Designing a nanobody against a Cognatishimia Hpt domain-containing protein

The target is an Hpt domain-containing protein from Cognatishimia: MMQGTEADKSAILQAGLAKIRERFISSIDGRIEEFCALLERLENPETEESACLDIRAEAHKLHGICGSVGFPRMGALAAQLEQHIDSLVAGPRPLNTDFVDELLNTLMDEMEQSLDGAA

The starting nanobody, numbered sequentially along its chain, is: QVQLQESGGGLVQAGGSLKLSCTASGLIDSIKSMGWFRQIARKKREFVASIKSVTGATNYLDSVKGRFIISRDDAKNTLYLQMNSLKPEDTAVYYCAARLKYGSKLTVETVDYWGQGTQVTVSS

Folding the sequences together gives this model.
Amino acid sequence: MMQGTEADKSAILQAGLAKIRERFISSIDGRIEEFCALLERLENPETEESACLDIRAEAHKLHGICGSVGFPRMGALAAQLEQHIDSLVAGPRPLNTDFVDELLNTLMDEMEQSLDGAA
Amino acid sequence: QVQLQESGGGLVQAGGSLKLSCTASGLIDSIKSMGWFRQIARKKREFVASIKSVTGATNYLDSVKGRFIISRDDAKNTLYLQMNSLKPEDTAVYYCAARLKYGSKLTVETVDYWGQGTQVTVSS
């Protein structure tokens, strides 16, 4: 038996996206904790550059997910952070990571707000 | 927007103990770290101890490690500093501090809110 009007097909797609979105929201606290640890490494000159690269990697993953689960501002902030780090590490040393700190804090505040709105 | 009120200062003999308290009020949900600074007369304000809201991670000035213990009671929005084995060199005005940004460094330049301070005097 063939199923699916246009409304049924849209409802099934939206139910699937809602489940992916719920799993993503469940992951936010853990991602915040990882970013907190990376910020500590960023404050230490011996680990500063590797922390930037790890922050970039986590921001890249976050950007890849956010578009599909309906968090466009979080995705935009993650992309901005990634692009800034790309420019920073391509430039001269020592790295000035003040704006990395600022952008990551803004992203983490947005991540916290997604938990409040989901509740 | 955030108010910090210290208490528990006073006069104590060398070798004694004091416990400082700092109660936070206002828009406290944004606080990411808290700590204690002190100002010895005619010197710059110096970091003493900090604690992070999310991880509970603590950090201490080297000269107070093992003698001072920072802690938090989240239900009461209260920060504590247990000061043991006090020395005359610990005599200072102690300030509660709060930072609204994530990060490991709590410095005079990164503090967003200060308390008014409480005097600790350690006599020989």
């Amino acid at each position: 038996m063939m199923q699916g009007t246009e409304a049924d097909k849209s409802a099934i797609l939206q139910a699937g996206l809602a489940k992916i979105r719920e799993r993503f929201i469940s992951s936010i606290d853990g991602r915040i904790e990882e970013f907190c640890a990376l910020l500590e490494r960023l404050e230490n000159p011996e680990t500063e550059e590797s922390a930037c690269l790890d922050i970039r990697a986590e921001a890249h993953k976050l950007h890849g997910i956010c578009g599909s689960v309906g968090f466009p501002r979080m995705g935009a902030l993650a992309a901005q952070l990634e692009q800034h780090i790309d420019s920073l590490v391509a430039g001269p040393r020592p790295l000035n990571t003040d704006f990395v700190d600022e952008l990551l804090n803004t992203l983490m505040d947005e991540m916290e707000q997604s938990l409040d709105g989901a509740a | 927007q955030v108010q910090l009120q210290e208490s528990g200062g006073g006069l104590v003999q060398a070798g004694g103990s004091l416990k400082l308290s700092c109660t936070a009020s206002g828009l406290i949900d944004s606080i990411k770290s808290m700590g204690w600074f002190r100002q010895i007369a005619r010197k710059k304000r110096e970091f003493v101890a900090s604690i992070k809201s999310v991880t509970g991670a603590t950090n201490y000035l080297d000269s107070v490690k093992g003698r001072f213990i920072i802690s938090r009671d989240d239900a009461k929005n209260t920060l504590y500093l247990q000061m043991n084995s006090l020395k005359p060199e610990d005599t200072a005005v102690y300030y509660c501090a709060a930072r609204l940004k994530y990060g490991s460094k709590l410095t005079v330049e990164t503090v967003d809110y200060w308390g008014q301070g409480t005097q600790v005097t350690v006599s020989s």

All structures and binding effects described here are computed predictions, not measurements.

What does K52Y/A57E/R99F/S104V do to the starting nanobody? It is predicted to weaken binding, so the start remains the incumbent. K52 in CDR2 forms a salt bridge with target E40, A57 grazes that glutamate, and S104 in CDR3 rests against target E40 and E43. The variant cannot be placed reliably, but removing a lysine and adding an acid beside target E40 plausibly turns attraction into repulsion.

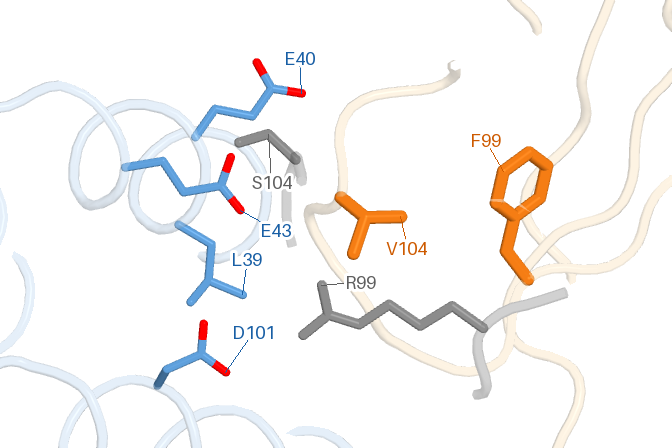
S104V and R99F are shown with target L39, E40, E43 and D101, with old side chains in gray, new ones in orange and target residues in blue. Throughout, dashed lines are the polar contacts of just the one model drawn; a bond that most other predictions lack is treated as absent in the text.

How does K52L/R99E/K101E/Y102W fare? Predicted affinity is far lower. The incumbent's Y102, in CDR3, lies against target I32, C36, N105 and M108 and hydrogen-bonds to target E112. The variant's contacts are uncertain. It loses three positive charges and gains two negative ones, probably a poor match for this acidic surface, so the tryptophan cannot be singled out.

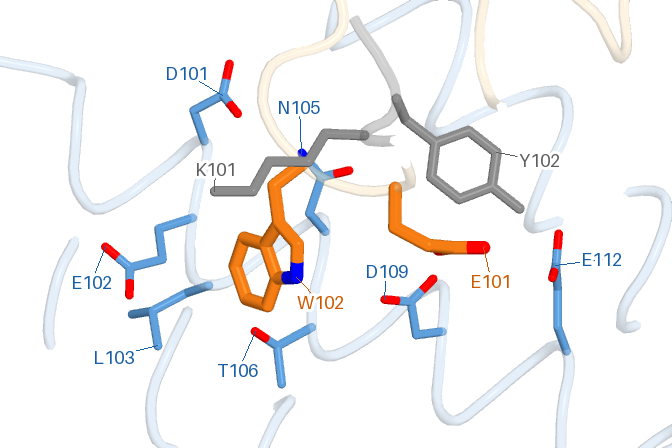
Y102W and K101E are laid onto the earlier pose, near target D101, N105, D109 and E112.

What comes of K32F/K52H/G103L? Predicted binding is much weaker. The mutations remove both starting salt bridges, from K32 in CDR1 to target E112 and from K52 to target E40, and add bulk where G103 brushes target L39. No dependable pose emerges, which suggests that Y102 needs support from the residues around it.

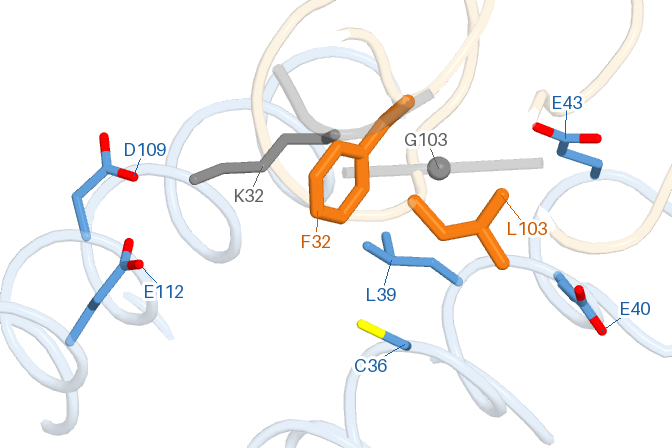
G103L and K32F appear with target C36, L39, E40, E43, D109 and E112.

What is the effect of R99G/Y102E? The pair is predicted to impair binding severely. R99 makes no lasting contact with the target, whereas Y102 covers a partly hydrophobic patch. A glutamate there would remove the ring and bring negative charge near target E112. That is the likelier cause, although the new pose is unresolved and glycine might also loosen CDR3.

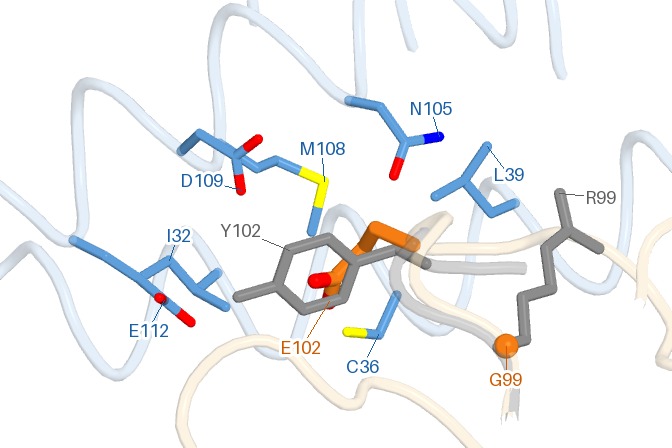
Y102E and R99G are laid onto the earlier pose, with target I32, C36, M108 and E112.

What happens with K52R/A57K? Predicted affinity is higher, and this variant becomes the incumbent. Where K52 paired with target E40, R52 bridges to target E33 and lies against both it and target C36. K57 also meets target E33. Nearby, V54 gains contact with target E112, and T55 with target D29 and I32. The two long, basic side chains seem to seat CDR2 more fully on this acidic stretch, though their separate contributions are unknown.

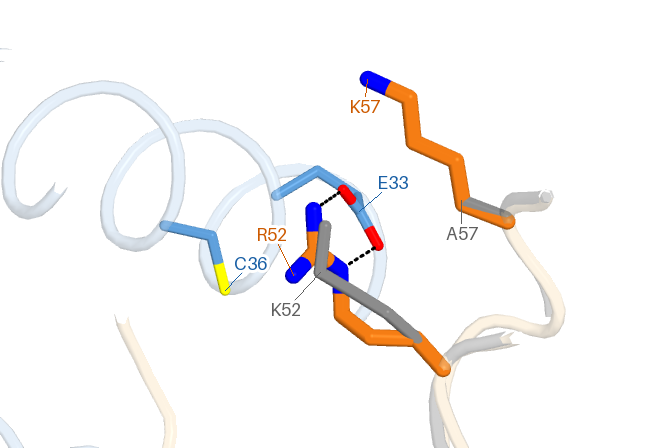
K52R and A57K are shown with target E33 and C36, with the old binder laid onto the new pose.

With R52 and K57 in place, what does K32S/R52S/Y102I/G103D do? It is predicted to weaken binding greatly. In the incumbent, K32 pairs with target D109 and E112, and R52 with target E33. Serine can form none of these salt bridges. The round also removes the ring at 102 and adds an acid beside it, so with no reliable pose, several explanations remain open.

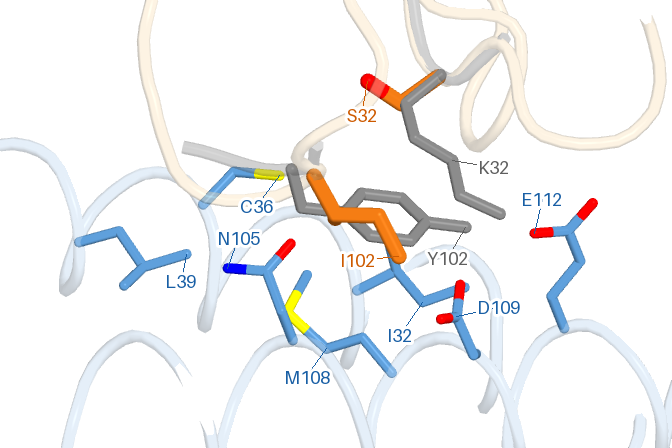
Y102I and K32S are laid onto the earlier pose, beside target I32, M108, D109 and E112.

How does T55S/K57R/Y102D/G103M compare? Its predicted affinity is far lower. T55 normally fits against target D29, I32 and E33, and Y102 against target I32, C36 and M108. The new contacts cannot be assigned. Since the CDR2 mutations are fairly conservative, suspicion falls on another acid at 102, though methionine at 103 may contribute.

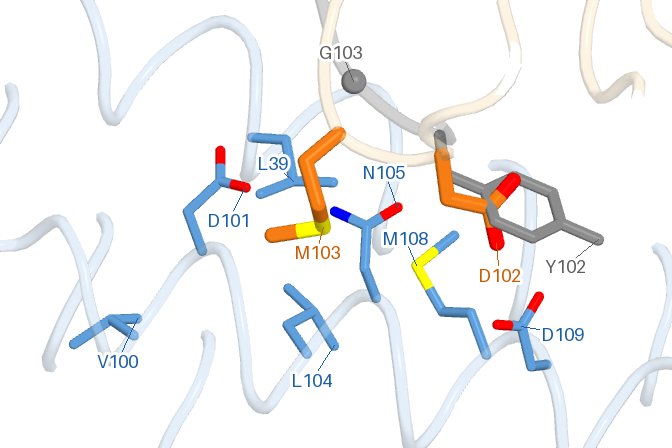
Y102D and G103M are laid onto the earlier pose, near target L39, D101, N105, M108 and D109.

What follows from R52H/K57G/Y102W/S104D? Predicted binding is weaker. W102 occupies the tyrosine's patch and hydrogen-bonds to target D109, but CDR2 loses much of its hold. H52 keeps only target C36, G57 loses target E33, and the contacts that V54 and T55 gained with target E112, D29 and I32 disappear. D104 also gives up the serine's hydrogen bond to target E43 and sets an acid against target E40. A larger ring apparently cannot offset these losses.

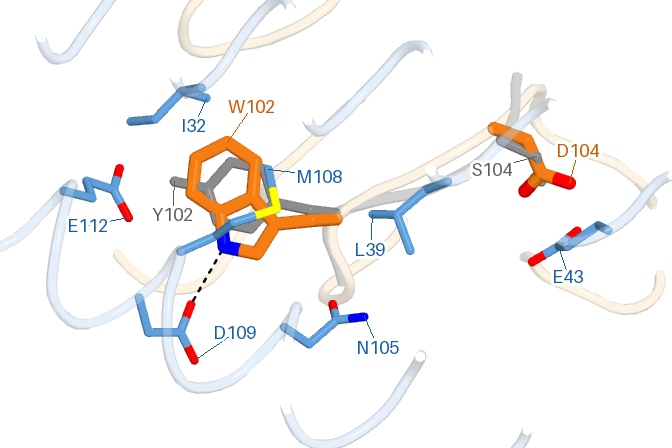
Y102W and S104D appear with target I32, E43, N105, M108, D109 and E112.

And what of S33L/Y102F/G103R/S104A? It is predicted to improve binding, and all four mutations are carried forward. F102 gives up the hydroxyl's hydrogen bond to target E112, but keeps the backbone hydrogen bond to target N105 and nestles among target I32, C36, N105, M108, D109 and E112. R103 reaches target E43 and D101 with salt bridges that glycine could not make. A104 stays against target E40 without the serine's bond to target E43, L33 has no regular partner, and V54 picks up target I32. Broader ring packing and added positive charge are both plausible reasons.

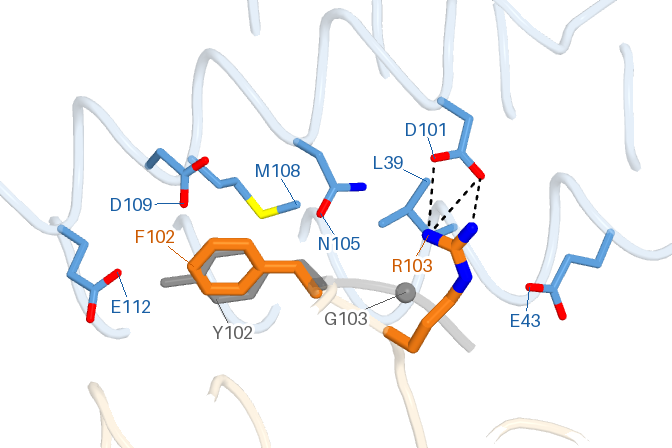
Y102F and G103R are shown with target E43, D101, N105, M108, D109 and E112.

How does this incumbent respond to K101W/F102W/R103G/K105E? Predicted affinity is lower. W101 settles against target N105, and W102 hydrogen-bonds to target D109 while losing target C36. Returning to G103 removes the arginine's salt bridges, and the nanobody's E105 now faces target E40, with which the lysine had paired. Poorer charge matching probably outweighs the new contacts.

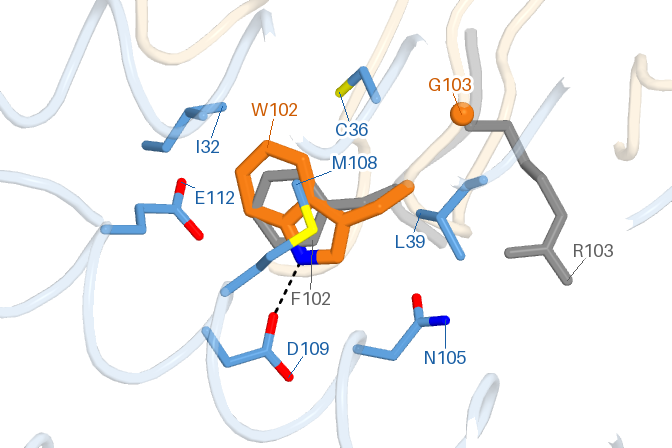
F102W and R103G appear with target I32, C36, L39, N105 and D109.

What does I28T/R99N/L106M change? It is predicted to strengthen binding and becomes the new incumbent. None of these nanobody positions touches the target consistently, before or after, and R103 actually loses its salt bridge to target D101. The contacts do not explain the gain.

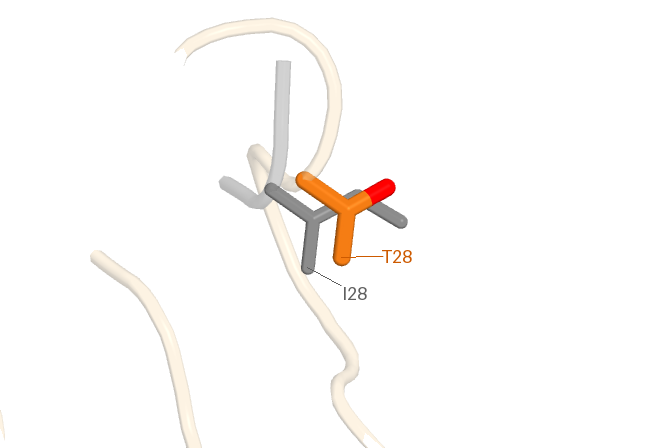
I28T is shown with no target residue close enough to be drawn.

Where does T28I/S30E/K57G/F102Y lead? Predicted binding is much weaker. G57 loses the lysine's salt bridge to target E33, and the pose shifts: R52 leaves target E33 for target E40, V54 gains target E33 and C36, and K32 parts from target D109. Y102 restores the hydrogen bond to target E112, while I28 and E30 make no persistent contact. The disrupted charge pairs seem the likeliest cause, though no single mutation is isolated.

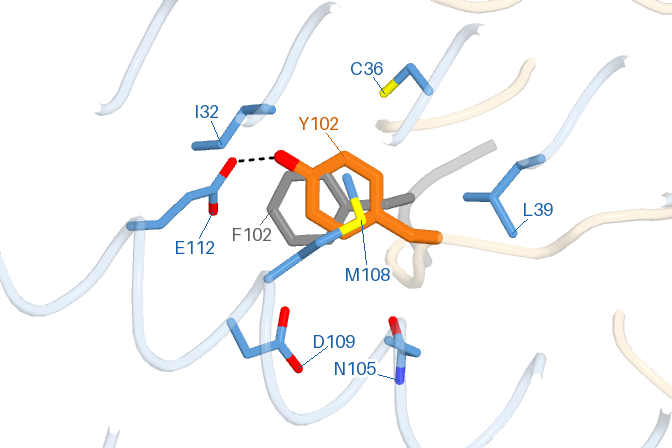
F102Y is shown among target I32, C36, N105, M108, D109 and E112.

What is the result of R52K/T55N/F102W? This round is predicted to impair binding sharply. K52 keeps the arginine's partners, and R103 regains target D101, so lost salt bridges are an unlikely cause. N55 still hydrogen-bonds to target E33 but lacks the threonine's close fit against target D29, I32 and E33. W102 again loses target C36 and bonds to target D109. The result suggests that shape matters even when charge is preserved.

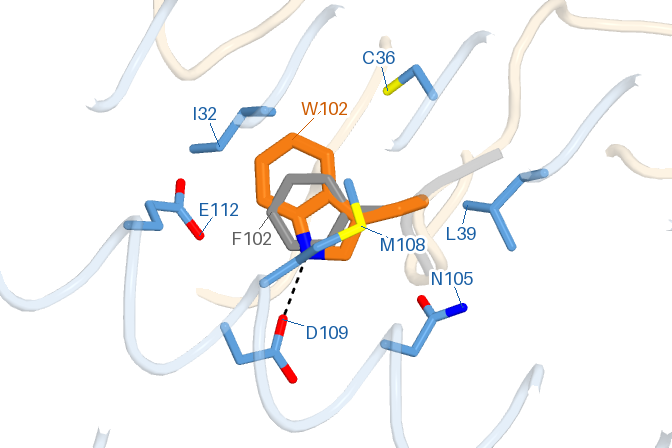
F102W appears among target I32, C36, N105, M108, D109 and E112.

How does F102K/K105R turn out? Predicted affinity is far lower, and the variant has no trustworthy pose. Arginine at nanobody position 105 could in principle keep the salt bridge to target E40, so losing the F102 ring is the more probable cause. Even on an acidic target, the patch around target I32, C36 and M108 appears to suit a ring better than a positive charge.

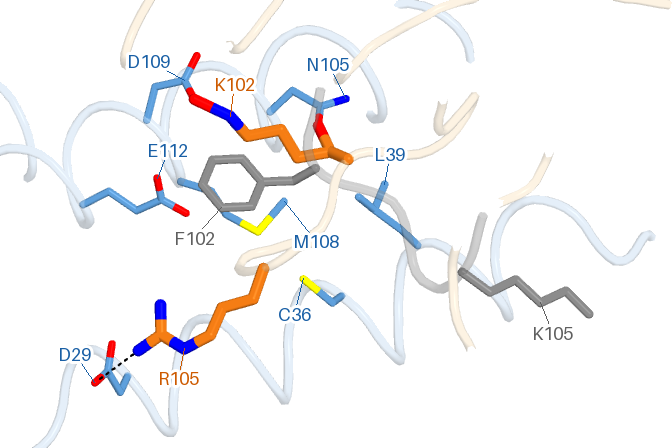
F102K and K105R are laid onto the earlier pose, with target C36, L39, N105, M108 and E112.

What does R52I/K57G do? It is predicted to weaken binding. I52 retains contact with target C36, and G57 makes a backbone hydrogen bond to target E33, but both salt bridges to that glutamate are gone. As only these two positions change, the round supports the value of the basic pair without ranking its members.

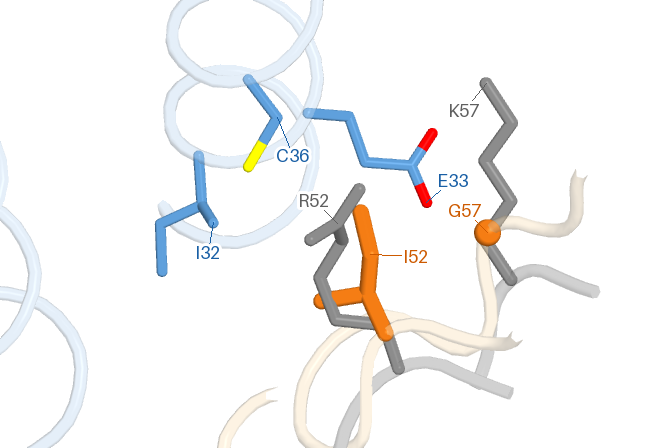
R52I and K57G are shown with target I32, E33 and C36.

What happens with K32R/V54G/T55V? Predicted binding is much weaker. R32 keeps the salt bridge to target D109 and touches target N105, but loses target E112. G54 gives up most of the valine's contact. V55, lacking the hydroxyl that could bond to target E33, moves to target E112 and L115, while R52 leaves target E33 and C36 for target D29, I32 and E112. V54 and T55 may therefore help hold CDR2 in register.

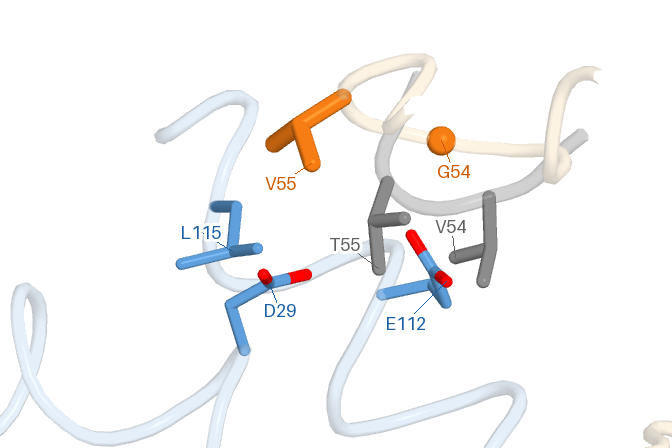
T55V and V54G appear with target D29, E112 and L115, with the old binder laid onto the new pose.

Which design is best overall? It is the incumbent from round eleven, carrying I28T/S33L/K52R/A57K/R99N/Y102F/G103R/S104A/L106M. Its predicted affinity is far higher than that of the start, and its interface is modelled with confidence.

Its sequence is: QVQLQESGGGLVQAGGSLKLSCTASGLTDSIKLMGWFRQIARKKREFVASIRSVTGKTNYLDSVKGRFIISRDDAKNTLYLQMNSLKPEDTAVYYCAANLKFRAKMTVETVDYWGQGTQVTVSS

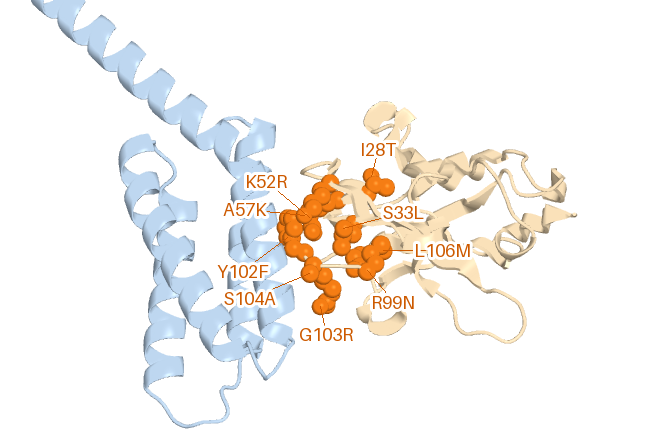
The whole final complex is shown with the target in pale blue, the nanobody in pale orange and side chains that differ from the start as orange spheres.

What does this target want from a binder? The predictions favor an aromatic ring flanked by basic side chains that meet the acids on the target's helices. At nanobody position 102 they favor phenylalanine, covering target I32, C36 and M108, with a backbone hydrogen bond to target N105. Around it, K32 pairs with target D109 and E112, R52 and K57 with target E33, and K105 with target E40. Compact side chains complete the fit: V54 against target I32 and E112, T55 against target D29, I32 and E33, and A104 against target E40. R103 arrives in a favorable round, but its salt bridges are less consistent.

The predictions argue against adding acids near this surface, removing the basic residues, putting glycine at 57 or disturbing V54 and T55. Every variant with a non-aromatic residue at 102 has much weaker predicted binding, and none with tryptophan there beats its incumbent. Because each round combines mutations, these preferences are inferences from recurring patterns.